Target, a metal-sulfur cluster assembly factor from Verrucomicrobiota: MIREEALWEALRRVVDPELGCNIVDLGLVYELECREDRVRVHMTTTNPGCPLEGVLVAGAQQALLSVPGVTEAEVIVVHDPPWHPGLVRPEGWSDLHARD

Starting nanobody, numbered sequentially along the chain: EVQLVESGGGLVQAGGSLRLSCAASGFTDNDYTMYWYRQAPGKEREWVAAISPGGSTLYADSVKGRFTISRDNSKNTVYLQMNSLKPEDTAVYYCNVERRKGYHPSENYWGQGTQVTVSS

The two are predicted to dock like this:
Amino acid sequence: MIREEALWEALRRVVDPELGCNIVDLGLVYELECREDRVRVHMTTTNPGCPLEGVLVAGAQQALLSVPGVTEAEVIVVHDPPWHPGLVRPEGWSDLHARD
Amino acid sequence: EVQLVESGGGLVQAGGSLRLSCAASGFTDNDYTMYWYRQAPGKEREWVAAISPGGSTLYADSVKGRFTISRDNSKNTVYLQMNSLKPEDTAVYYCNVERRKGYHPSENYWGQGTQVTVSS
């Protein structure tokens, strides 16, 4: 039986190389579904057309497949709704202010 | 049941001010982030401001310095003080609440919106 919390923990290990923060805390993961041994994630990037999109997708897929019981992981990139800084976990808002 | 009710919208001349309120009911605590979004006719809904349970704030660049978000936890109400209003601020303004469980958002609620119209 796949633990949903383990899927989220795995995704937290995927770091956006431009912002240096994991994709869950950045609010990039919009949806996580798990049925039996298959996992599907909808995620976004901070900018449409990001050249590192493929790296993030591959990283997320590898992280999900590392969870015991997962045999198939599908990562879908979406841009609706567009990402915005308010989706960042509030603990990270001070980091956003520092970059201003 | 959770309800969000916006109020305070209206017609105002450019350069004027309005204060929006979002009254939240049905929550058992104040552990939620509150957002203001807006949607102009023919445009996508866009984020305006956010305030965390602890009172931290964040603003979209288009409103920074003109708008101030605040909250009164004793009334479960969030405010948006809008100063130096411009015609491009004309939109329906919505409040939105997101709650988290562990690592991720788990609950998402929207109000019905309040119209703000800024005339030149």

The site is largely helical and has two parts. In one, the target's W93 is surrounded by binder T33, A50, S52, S56 and L58, while binder Y35, Y37 and W47 cover the neighbouring stretch from target H84 to G86. In the other, the binder's CDR3 lays Y103 against target W8 and R12, and H104 against W8. Every structure and outcome here reflects a prediction model's reading of the interface, not an experiment.

## Step 1: position 35

Changing Y to W at position 35, in CDR1, ranks far lower than the starting design. Binder Y35 rests on target G86 and hydrogen-bonds to its backbone, whereas the variant cannot be placed reliably on the target. Tryptophan lacks the hydroxyl, and its larger ring may not fit so close to the target's main chain.

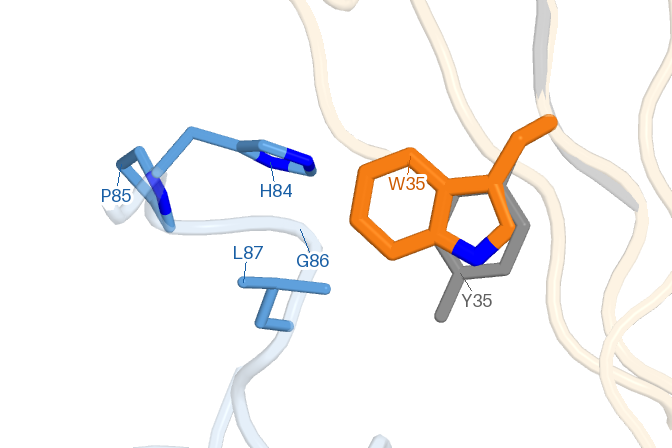
Y to W at position 35, overlaid on the earlier pose near target H84 to L87, with the old side chain gray, the new one orange and target residues blue. Here and below, any dashes link polar atoms that lie close in one sampled model; only those that persist from model to model count as bonds in the text.

## Step 2: position 56

S to T at position 56, in CDR2, leaves the ranking about level, and the starting design stays. Both side chains lean on target W93, so the extra methyl group seems to be accommodated without adding anything useful.

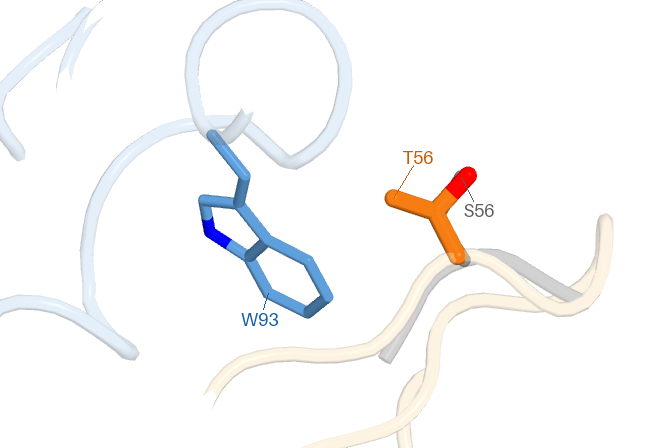
S to T at position 56, beside target W93.

## Step 3: positions 50 and 52

Together, A to I at position 50 and S to L at position 52 are predicted to diminish binding sharply. Both original CDR2 residues touch target W93, and S52 also meets P90. The variant has no dependable pose. Larger side chains may crowd the tryptophan, though either edit could be responsible.

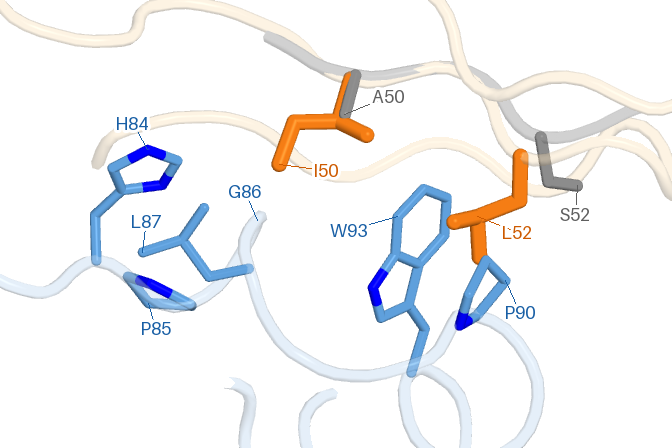
A to I at position 50 and S to L at position 52, overlaid on the earlier pose near target G86, P90 and W93.

## Step 4: positions 56 and 58

Pairing S to P at position 56 with L to K at position 58 ranks far lower. Binder S56 lies against target W93, and L58 against P85, W93, L96 and H97; after the edits, the binder's placement is uncertain. Proline could distort CDR2, or lysine could bring a charge into largely nonpolar surroundings.

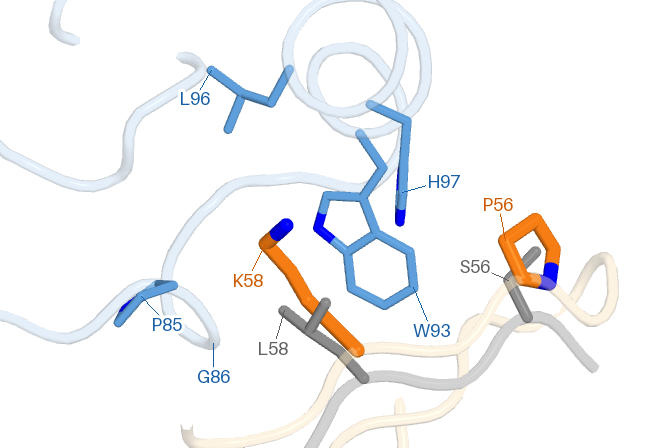
S to P at position 56 and L to K at position 58, near target P85, W93, L96 and H97.

## Step 5: positions 58 and 103

With L to G at position 58 and Y to R at position 103, the design ranks lower. Glycine gives up the leucine's contacts. Binder R103 no longer rests on target W8, but forms a salt bridge with D25 and a backbone hydrogen bond with R12, whose positive charge is now close to its own.

The pose also shifts: binder R45 pairs with target D80, while binder Y35, W47 and S56 lose their packing against G86, P85 and W93, respectively. The new polar contacts apparently do not repay the lost packing.

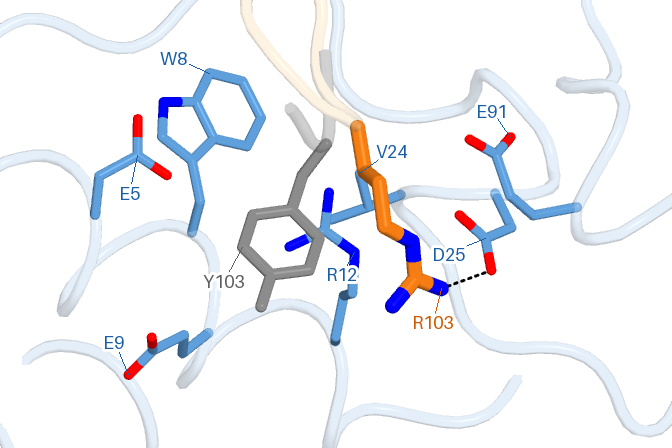
Y to R at position 103, near target W8, R12 and D25.

## Step 6: positions 35 and 52

Y to L at position 35, combined with S to L at position 52, is predicted to diminish binding greatly, and no reliable complex emerges. Leucine cannot make the tyrosine's hydrogen bond to target G86, and at 52 it adds bulk beside target P90 and W93. Leucine at 52 also featured in step 3, which casts suspicion on it without isolating it.

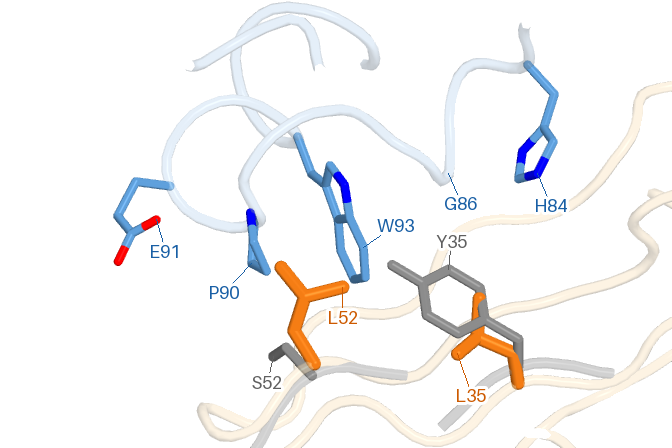
Y to L at position 35 and S to L at position 52, overlaid on the earlier pose near target G86, P90 and W93.

## Step 7: position 58

On its own, L to W at position 58 ranks far lower. The leucine fits among target P85, W93, L96 and H97, but the tryptophan variant finds no convincing pose. An indole is probably too large for that space.

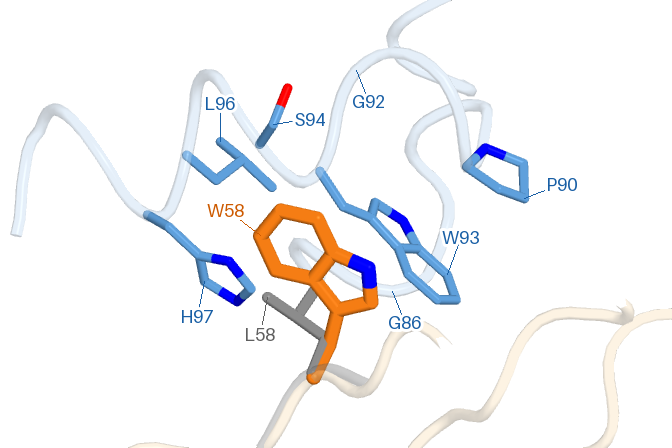
L to W at position 58, overlaid on the earlier pose near target W93, L96 and H97.

## Step 8: position 58

L to V at position 58 ranks higher and gives the best design so far. Valine keeps the contact with target W93 and lets go of P85, L96 and H97, so extra packing does not explain the gain. A shorter side chain that is still nonpolar may let the surrounding surfaces settle together more easily.

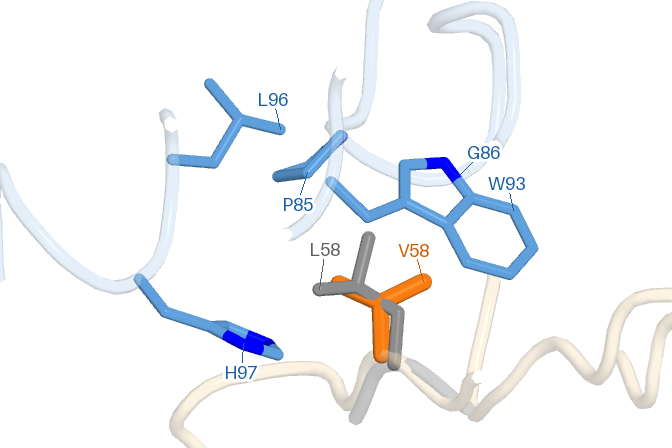
L to V at position 58, near target P85, W93, L96 and H97.

## Step 9: position 58

Changing V to P at position 58 is predicted to diminish binding steeply, so valine stays. Where V58 sits against target W93, the proline variant has no trustworthy placement. The two residues are similar in size, which suggests a backbone problem: proline lacks an amide hydrogen and suits a β-strand poorly.

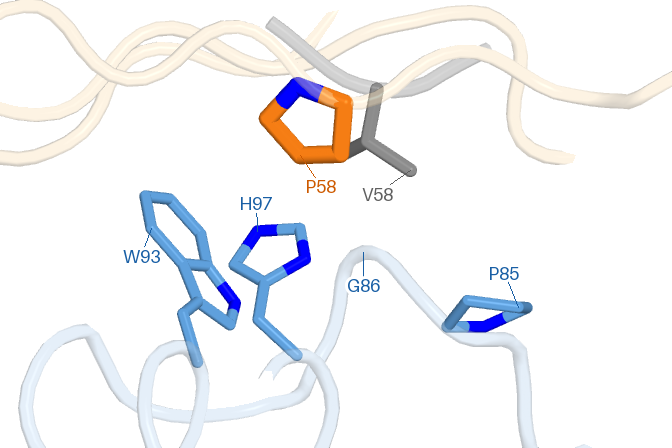
V to P at position 58, near target P85, G86, W93 and H97.

## Step 10: positions 35 and 56

The combination of Y to S at position 35 and S to K at position 56 ranks far lower, with the pose unresolved. Serine is probably too short to replace the tyrosine against target H84 and G86, and lysine puts a long, charged chain beside target W93. Their effects cannot be separated.

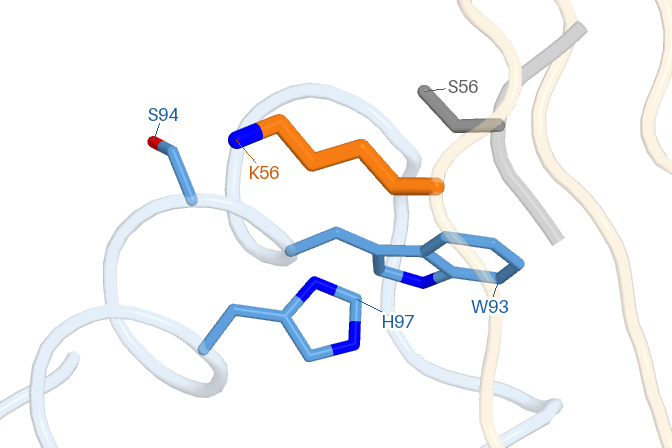
S to K at position 56, near target W93, S94 and H97.

## Step 11: positions 50 and 104

A to Y at position 50 with H to Y at position 104 ranks far below the best design so far. Binder A50 touches target W93 and H104 touches W8, but the variant yields no dependable arrangement. As in step 3, added bulk at 50 is a plausible cause, although the CDR3 edit may contribute.

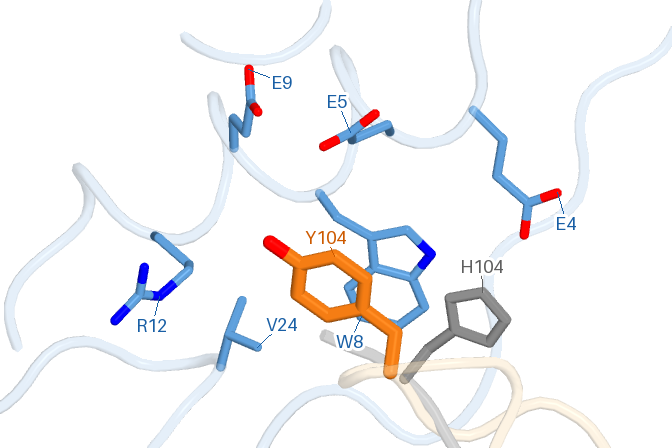
H to Y at position 104, near target W8, E9 and R12.

## Step 12: positions 51 and 52

I to S at position 51 and S to T at position 52 together rank lower. Residue 51 only grazes target W93 in either form, and T52 still meets P90 and W93, so the contacts offer no explanation. Isoleucine here usually faces the nanobody's core, and losing it might loosen CDR2.

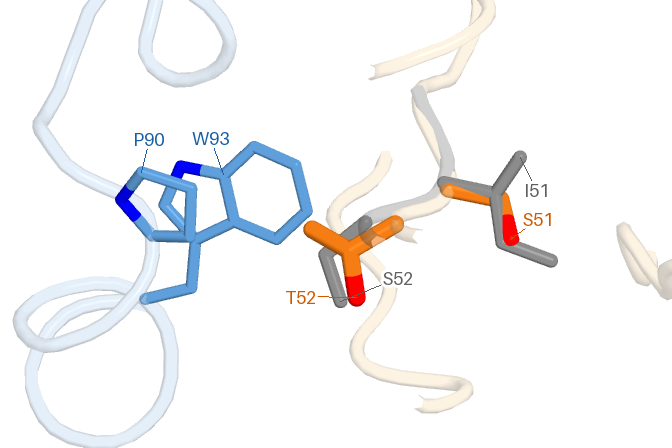
I to S at position 51 and S to T at position 52, near target P90 and W93.

## Step 13: positions 101 and 102

In CDR3, K to T at position 101 and G to E at position 102 are predicted to boost binding, and both are carried forward. Neither original residue holds a lasting contact with the target, nor does T101. E102, however, lies against target R12, forming a salt bridge and a backbone hydrogen bond, despite the like charge of target E9 nearby.

Binder Y103 also gains packing against target E5 and a hydrogen bond to E9. The glutamate is the likelier contributor, but it is never tested alone.

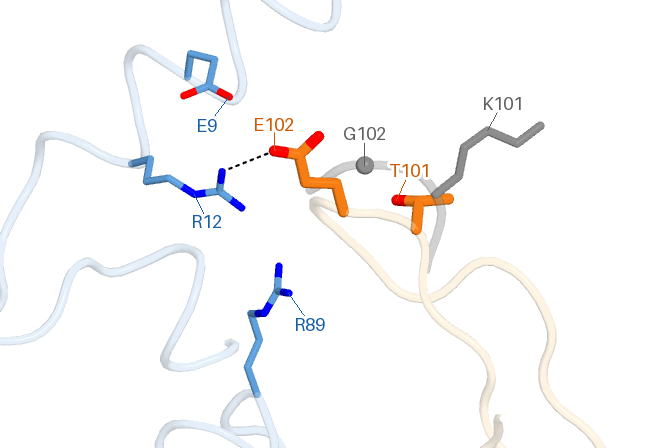
K to T at position 101 and G to E at position 102, near target E9, R12 and R89.

## Step 14: position 57

The ranking is essentially unchanged by T to H at position 57, and threonine stays. This CDR2 residue hydrogen-bonds to target H97 through its backbone both before and after, which probably explains why the side chain matters little.

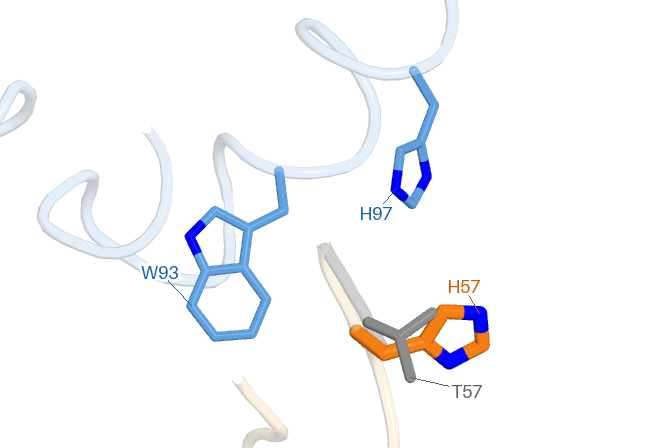
T to H at position 57, near target W93 and H97.

## Step 15: positions 33 and 106

A design with T to L at position 33 and S to T at position 106 ranks higher and becomes the best design so far. In CDR1, L33 meets target W93 as threonine did, perhaps offering the ring a better nonpolar surface. Residue 106, in CDR3, makes no consistent target contact in either form. Elsewhere, binder R100 gains a hydrogen bond to the backbone of target L87. Either edit could account for the improvement.

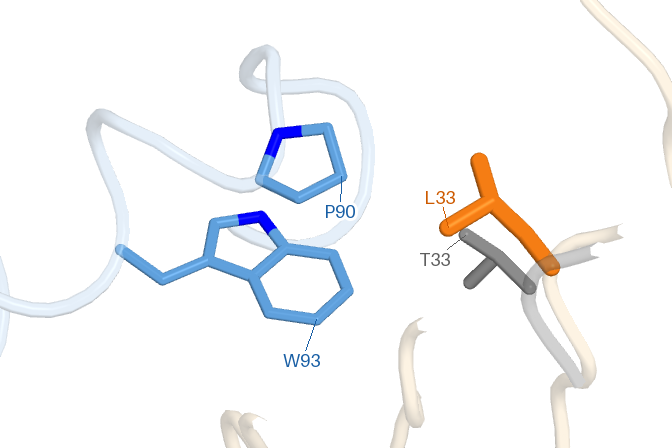
T to L at position 33, near target P90 and W93.

## Step 16: positions 35 and 57

Y to L at position 35 with T to H at position 57 ranks about the same, and neither is kept. Leucine loses the tyrosine's contacts with target H84 and G86, while residue 57 only brushes W93 and H97 in both forms. Binder S52 comes away from W93, but V58 reaches target P85, and binder R100 gains hydrogen bonds to the backbone of G86 and V88. These may compensate, and the result shows that Y35 is replaceable in this background.

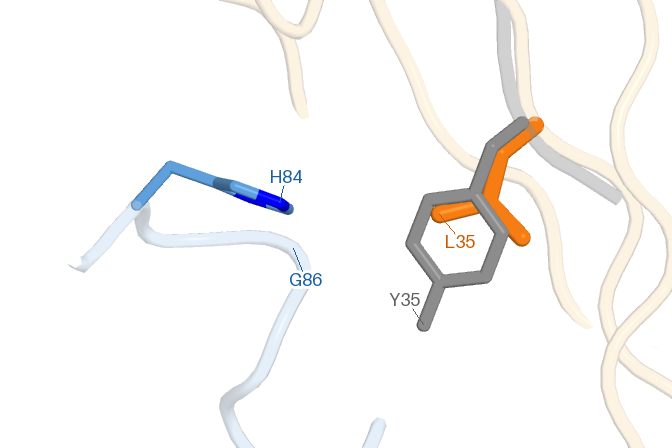
Y to L at position 35, near target H84 and G86.

## What the target wants

The best design overall comes from step 15 and carries L33, V58, T101, E102 and T106. It ranks far higher than the start, with a confidently predicted interface.

Final nanobody: EVQLVESGGGLVQAGGSLRLSCAASGFTDNDYLMYWYRQAPGKEREWVAAISPGGSTVYADSVKGRFTISRDNSKNTVYLQMNSLKPEDTAVYYCNVERRTEYHPTENYWGQGTQVTVSS

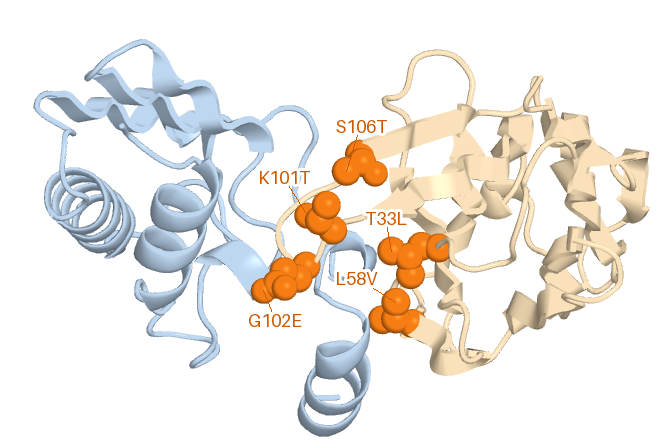
The whole final complex, with the target pale blue, the binder pale orange and the side chains that differ from the start as orange spheres.

The predictions favor a close, uncrowded fit around target W93: binder L33, small residues at 50 and 52, and a compact nonpolar side chain at 58. Valine at 58 is the only improvement traced to a single edit.

Along target H84 to L87, the favored design uses the aromatic Y35, Y37 and W47, with Y37 hydrogen-bonding to H84, and Y35 and R100 to the target's backbone. Leucine can stand in at 35 in a design where R100 bonds to more of that backbone. On the helix bearing target W8, E9 and R12, the predictions favor an acidic residue at binder position 102 and rings at 103 and 104. At the edge, binder K64 keeps a salt bridge with target D100.

The clearest edits to avoid are tryptophan at 35 and tryptophan or proline at 58. Bulk at 50 or 52 and lysine at 56 or 58 also look unfavorable, though that evidence comes only from paired edits.